Q: The target is a PIN domain-containing protein from Kyrpidia spormannii.

Target sequence: MTRLWCLDTNVLVSGLVFQGPEQVLIRPLQHYREPILWFPTLESELQEVLARKFELTDVDWPSVFPRGTRMVVPEAPPDLIKQAIEDLRDPKDGPILAAARFYKADFLVTGDRDLLVLAPMEKTLRILTTKEVSCQNLGQDIACNHEIPPGPYNPSRRPADPQG

Starting minibinder: SEEELLKEYAEEFKEALREGDIYLAEEIILDALDEIDKALFYEEFIPAAEEVLEEVKGKDPILAEAIQDILDTLKYFYERYKKKQ

Co-folded model of the target and the binder:
Amino acid sequence: MTRLWCLDTNVLVSGLVFQGPEQVLIRPLQHYREPILWFPTLESELQEVLARKFELTDVDWPSVFPRGTRMVVPEAPPDLIKQAIEDLRDPKDGPILAAARFYKADFLVTGDRDLLVLAPMEKTLRILTTKEVSCQNLGQDIACNHEIPPGPYNPSRRPADPQG
Amino acid sequence: SEEELLKEYAEEFKEALREGDIYLAEEIILDALDEIDKALFYEEFIPAAEEVLEEVKGKDPILAEAIQDILDTLKYFYERYKKKQ
Repeated sequence: MTRLWCLDTNVLVSGLVFQGPEQVLIRPLQHYREPILWFPTLESELQEVLARKFELTDVDWPSVFPRGTRMVVPEAPPDLIKQAIEDLRDPKDGPILAAARFYKADFLVTGDRDLLVLAPMEKTLRILTTKEVSCQNLGQDIACNHEIPPGPYNPSRRPADPQG
Repeated sequence: SEEELLKEYAEEFKEALREGDIYLAEEIILDALDEIDKALFYEEFIPAAEEVLEEVKGKDPILAEAIQDILDTLKYFYERYKKKQ
């Protein structure tokens, strides 16, 4: 019943920064408490990208992801990361693919073609884009067209020039 | 060259916006921020978003709103970038 979601770093960055389709995915998961797989490499990459690309350095994860939203786990075993890397052109995706496999995520949501080409090879893990999740009504159907209040990191809700 | 790459990214960005492919437009932003100087990025992408917004304003209000949201995000983070420099 409750589905386990694995979102790659860029899907998470987009959902935190833009009011686009990644936010439409992430906010219902936060609201309805379908857990997002959360592990050290993902958090480190997310923190690094937000700081480097958007100067966001003091993200308070419990404020952004309320209790029950994140399934916080250790890194996947090193041998499984090594095996995942063997399936990939770019070894940087090894930890996320290994985590999704090891913790038996239902979905791995990504725009990365190196991950997407693996979708037919996965027996139980569905690897798909945010657009494919939206079109297939997998997790977004519950709140797909509902307005959800923006999180503390959602500046794109047009600040109607709040300070000037 | 960085200038050639920036122009290619900006044209891809505008085309994604024109097609209503917001997923792709956001990906292009993230990709460009990895490879292009931030000041150059914002100075090119903000006018690019404004250009497409003017093209669709009054014709496609749903798309215009999506483009406005991207434009507001770019402007917000450009101001944040400038303050941190």

A: Every structure and outcome here is a computed prediction, with no binding measurements behind it.

Q: What happens with binder edits Y to H at position 23, L to H at 30, L to W at 33 and Y to A at 81?

A: The predicted effect is strongly negative. In the baseline, both leucines lie against target F54, so a polar histidine and a bulky tryptophan may fit badly there. No reliable binding arrangement emerges to check that inference.

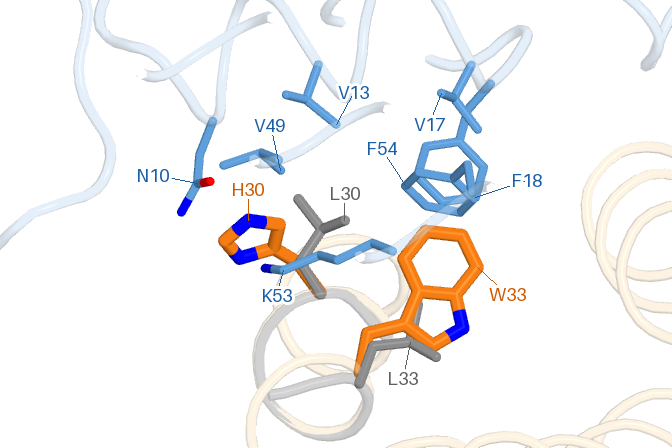
Binder edits L to H at position 30 and L to W at 33 are overlaid on the baseline pose, with old side chains gray, new ones orange and target residues, including V13 and F54, blue. Only one of the repeated predictions is pictured each time, with dashes for its possible hydrogen bonds; the text counts only contacts that most of the models share.

Q: What about E to Q at position 27, L to F at 30 and Y to M at 42?

A: This is a much poorer predicted binder. Binder F30 keeps the leucine's contacts and also reaches target S14 and F18, while binder K38 loses its hydrogen bond to the backbone of target K53. The larger ring may disturb the neighboring fit.

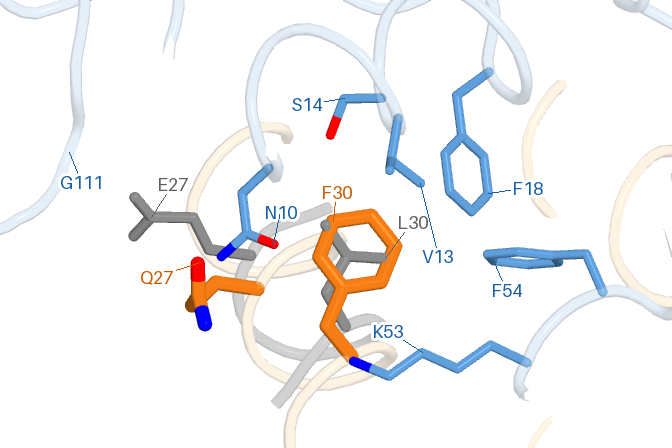
Binder edits L to F at position 30 and E to Q at 27 appear beside target N10, F18 and F54.

Q: And Y to V at position 23, L to V at 30 and Y to Q at 42?

A: The calculation strongly disfavors them. The shorter valines lose target T130 and K131 from position 23, and target N10 and V13 from position 30. The binder shifts, perhaps because these surfaces are left uncovered.

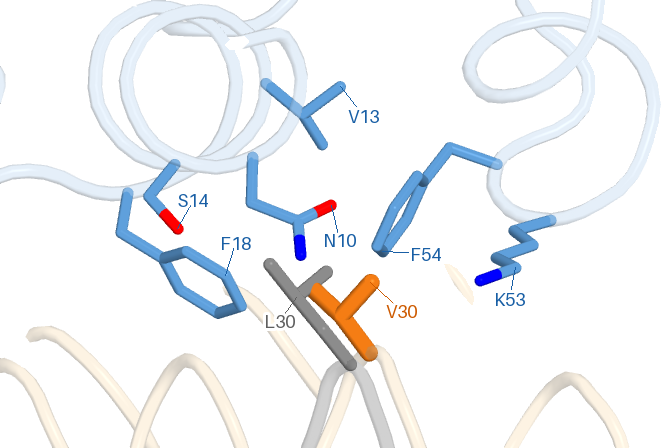
Binder edit L to V at position 30 is shown with target N10, V13 and F54.

Q: How do K to R at position 38, Q to L at 68, F to L at 77 and R to K at 80 fare?

A: They are computed to be highly unfavorable. Binder R38 preserves the lysine's interactions, so helix 4 is the likelier cause. There, L77 loses target V17 and L56, while K80 loses target L56 and the hydrogen bond to the E55 backbone.

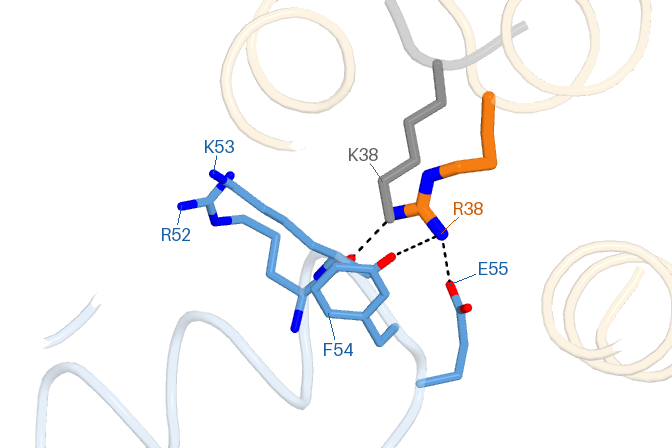
Binder edit K to R at position 38 is shown with target R52, K53 and E55.

Q: What comes of Y to L at position 23, E to D at 65 and Y to L at 76?

A: The predicted effect is about neutral, and the baseline stays. Binder L23 covers target P21, T130 and K131 as tyrosine does, suggesting that the ring is dispensable. The other edited positions make no lasting target contact.

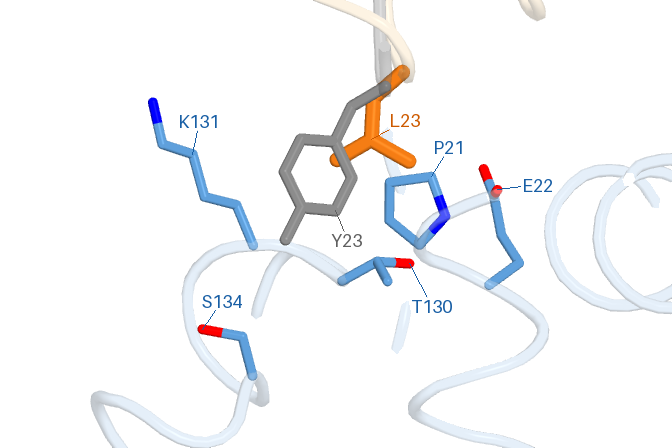
Binder edit Y to L at position 23 appears with target P21, T130 and K131.

Q: What about E to S at position 26, E to W at 27 and K to D at 38?

A: This design is strongly disfavored by the calculation, and its placement is uncertain. Binder K38 normally bonds to the backbone of target R52 and K53 and forms a salt bridge with E55. Aspartate cannot donate those bonds and may repel E55, though the other edits could also contribute.

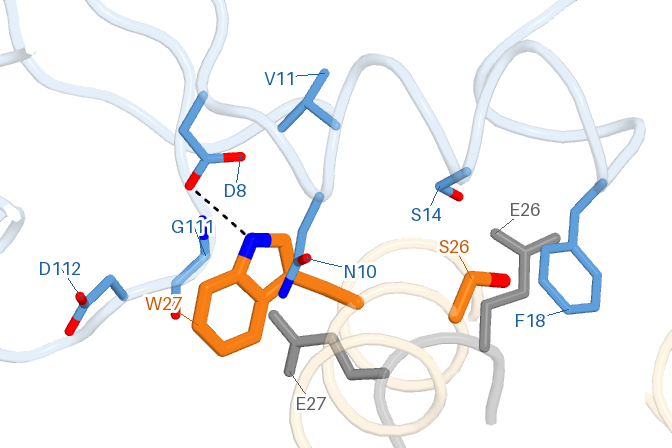
Binder edits E to W at position 27 and E to S at 26 appear with target N10, S14 and F18.

Q: And L to Y at position 30, Q to Y at 68, F to L at 77 and K to H at 84?

A: The predicted effect is sharply negative. Binder Y30 gains hydrogen bonds to target S14 but loses N10 and the backbone bond to K53, while binder L77 loses target L56. The new polar contacts apparently do not compensate.

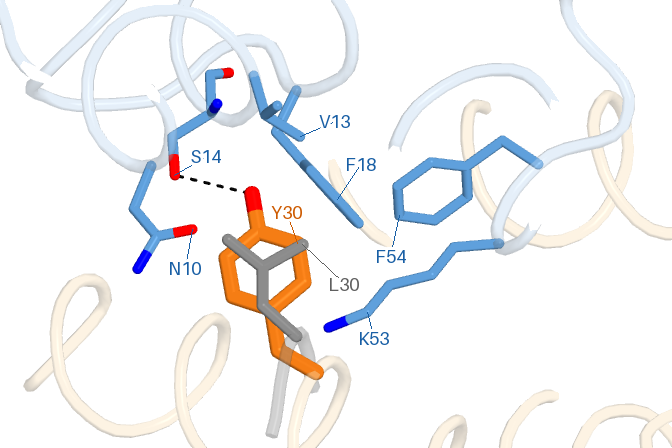
Binder edit L to Y at position 30 is drawn with target S14, F18 and F54.

Q: What follows from L to A at position 30, E to W at 65 and Q to N at 68?

A: They give a far poorer predicted binder. Alanine keeps the backbone bond to target K53 but loses N10, V13 and F54, and the binder moves. The other positions hardly engage the target, making the missing leucine the likeliest cause.

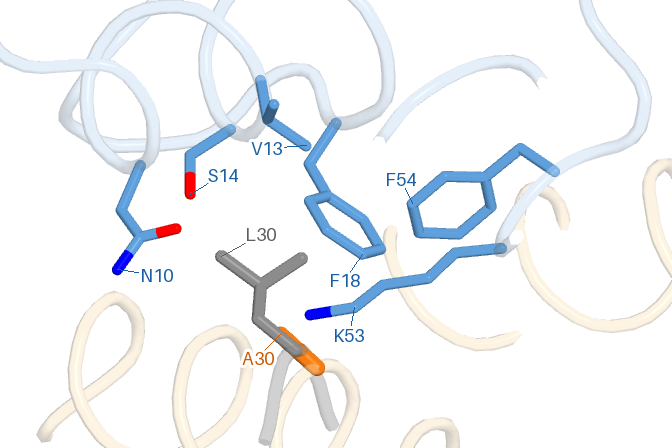
Binder edit L to A at position 30 is shown with target N10, V13 and F54.

Q: How about L to M at position 30, L to A at 33, E to F at 65 and F to L at 77?

A: These are computed to be very unfavorable. Binder M30 retains the leucine's contacts, but A33 only grazes target K53 and F54, and binder L77 loses target V17. Thinner hydrophobic packing may explain the result.

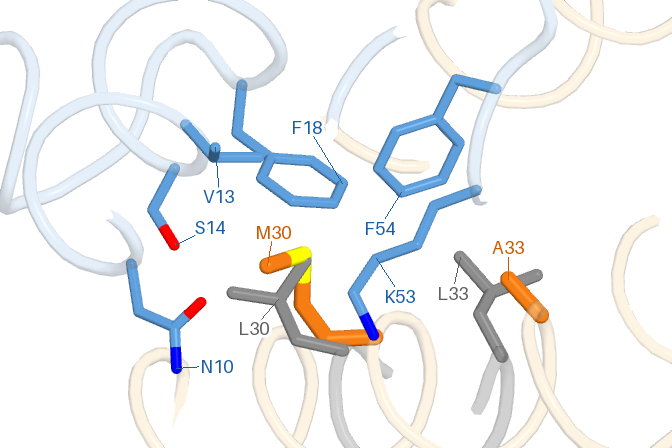
Binder edits L to M at position 30 and L to A at 33 appear with target F18, K53 and F54.

Q: What about Y to E at position 23, E to A at 79 and K to A at 83?

A: The predicted effect is positive, and this design becomes the baseline. The contacts do not explain why. Binder E23 keeps target P21, loses T130 and K131, and sits near the similarly charged target E22. Positions 79 and 83 have no persistent target contact before or after.

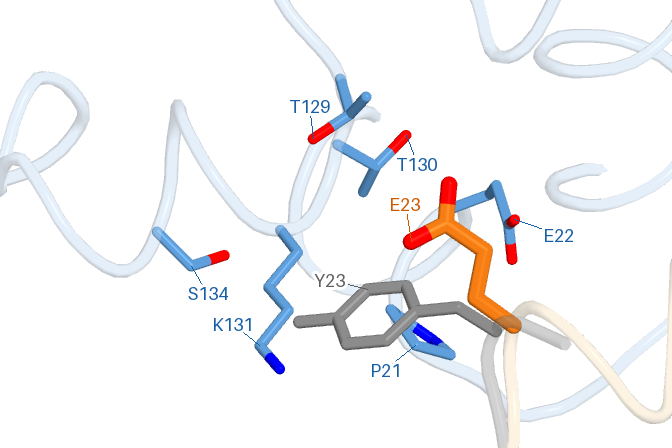
Binder edit Y to E at position 23 is drawn with target P21, E22 and T130.

Q: From that baseline, what do L to Y at position 30, L to A at 33, D to R at 69 and F to Y at 77 do?

A: The calculation heavily disfavors them and gives no dependable complex. The edits alter the hydrophobic group around target F54 and reverse the charge that pairs with target R157. Either change could be responsible.

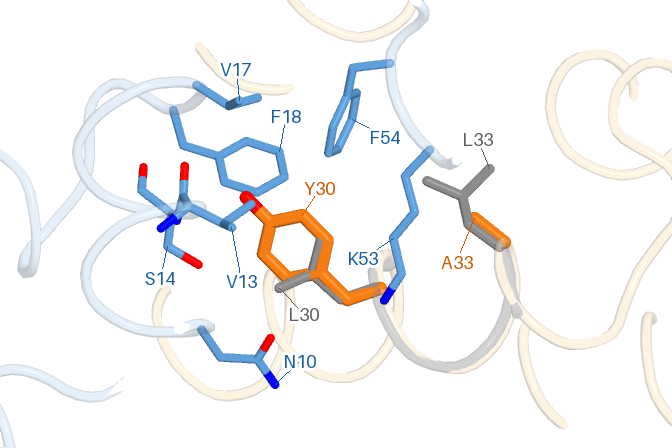
Binder edits L to Y at position 30 and L to A at 33 are overlaid on the baseline pose near target K53 and F54.

Q: And E to H at position 26, I to V at 28, T to S at 73 and Y to W at 81?

A: This is a better predicted binder, and all four edits enter the baseline. Binder H26 replaces a negative charge near target E22 with a hydrogen bond to it. It also bonds to the target Q19 backbone and rests against S14 and F18, while binder E23 gains bonds to the backbone of target T130 and K131.

That plausibly helps, although no edit is isolated. Binder S73 loses target V17, binder W81 keeps target E55, and binder V28 stays off the interface.

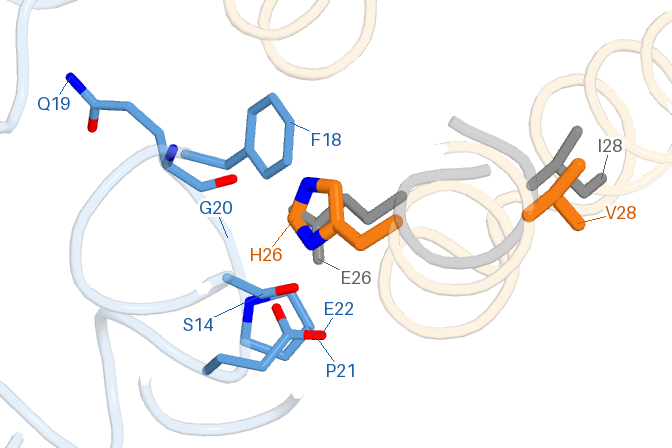
Binder edits E to H at position 26 and I to V at 28 appear with target F18, Q19 and E22.

Q: What happens with L to N at position 33, S to H at 73, F to L at 77 and K to Q at 84?

A: The predicted effect is large and negative. Binder N33 and H73 add hydrogen bonds to the target backbone, but N33 loses target F54, and binder L77 trades target V17 and L56 for F18. Binder E23 also loses its bonds. These losses seem to outweigh the gains.

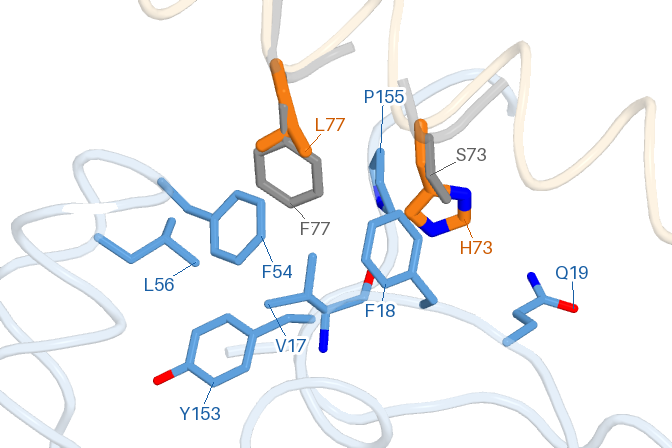
Binder edits S to H at position 73 and F to L at 77 appear with target V17, F18 and F54.

Q: How about E to L at position 27, V to I at 28, G to D at 58 and Y to H at 76?

A: Predicted binding is essentially unchanged, so the baseline stays. Binder L27 swaps a hydrogen bond with target N10 for packing, and binder H76 loses target P155. Neither original interaction appears essential.

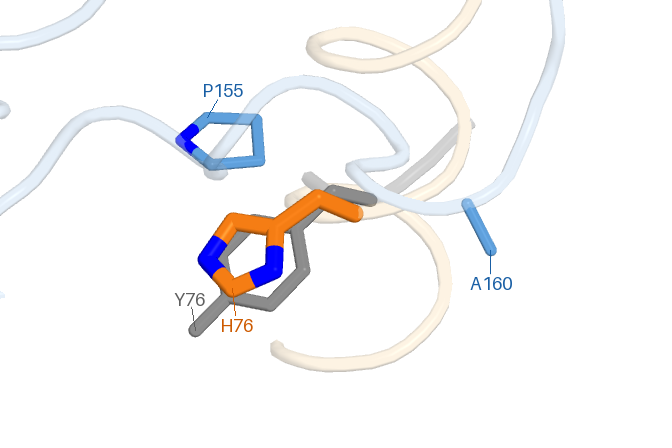
Binder edit Y to H at position 76 is shown with target P155 and A160.

Q: And E to H at position 23, H to F at 26, L to W at 33 and Y to L at 76?

A: They are computed to be strongly unfavorable, with no trustworthy pose to inspect. Phenylalanine cannot form the side-chain hydrogen bonds of binder H26, and tryptophan may crowd target K53 and F54.

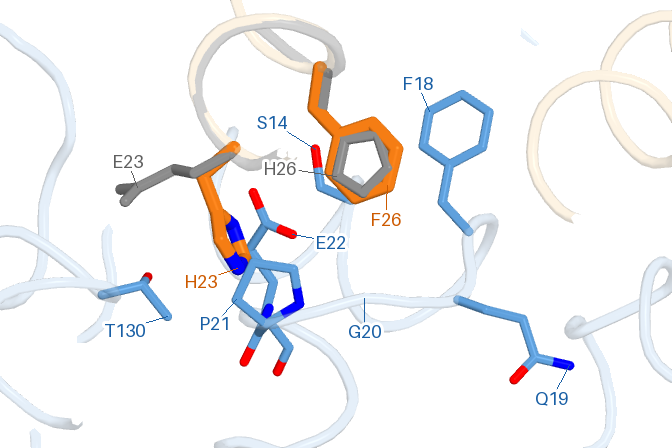
Binder edits E to H at position 23 and H to F at 26 are overlaid on the baseline pose near target Q19, E22 and T130.

Q: What about L to Q at position 30, S to T at 73 and F to M at 77?

A: This is a poorer predicted binder. Binder Q30 retains its packing and adds hydrogen bonds to target N10 and S14, but binder M77 loses target V17 and L56. Burying a polar amide or removing the ring could account for the decline.

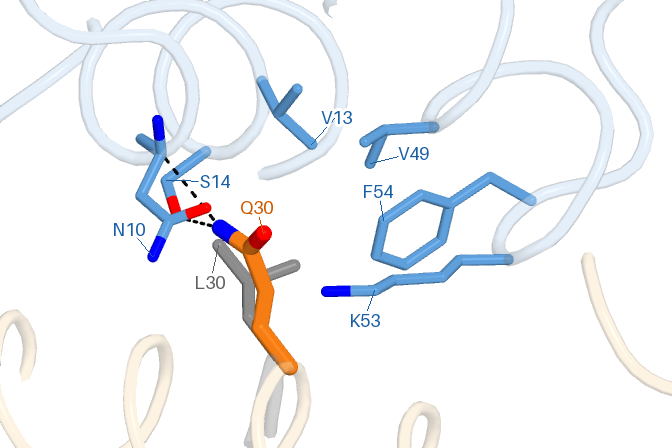
Binder edit L to Q at position 30 is drawn with target N10, S14 and F54.

Q: Which design is best overall?

A: The calculation favors the one carrying Y to E at position 23, E to H at 26, I to V at 28, T to S at 73, E to A at 79, Y to W at 81 and K to A at 83. It is a better predicted binder than the start, with a confidently modelled interface.

Final sequence: SEEELLKEYAEEFKEALREGDIELAHEVILDALDEIDKALFYEEFIPAAEEVLEEVKGKDPILAEAIQDILDSLKYFYARWKAKQ

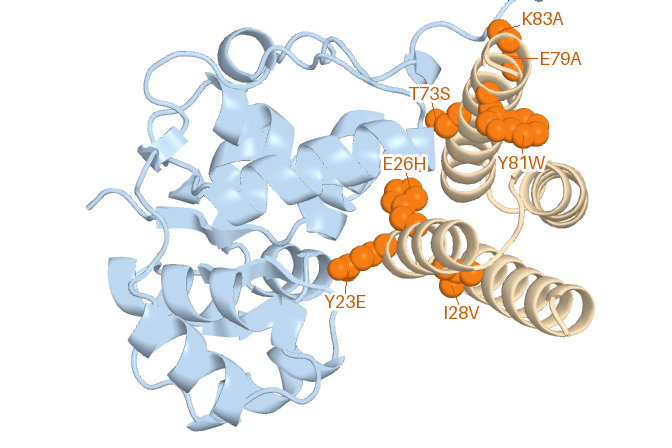
The final complex shows the target in pale blue and the binder in pale orange, with side chains that differ from the start as orange spheres.

Q: What does this target want from a binder?

A: The predictions favor a hydrophobic group around target F54: leucines at binder positions 30 and 33, and phenylalanine at 77, which also reaches target V17 and L56. Complementary charges border it, with binder D34 pairing with target R52 and K53, and binder K38 and R80 engaging target E55. Near target E22, they favor a design with a hydrogen-bonding histidine at binder position 26. Binder positions 23, 27 and 76 appear more tolerant.

They argue against resizing or adding polarity to the hydrophobic group, even for extra hydrogen bonds, and against an acid at position 38. Because the edits come in combinations, each positional preference remains an inference.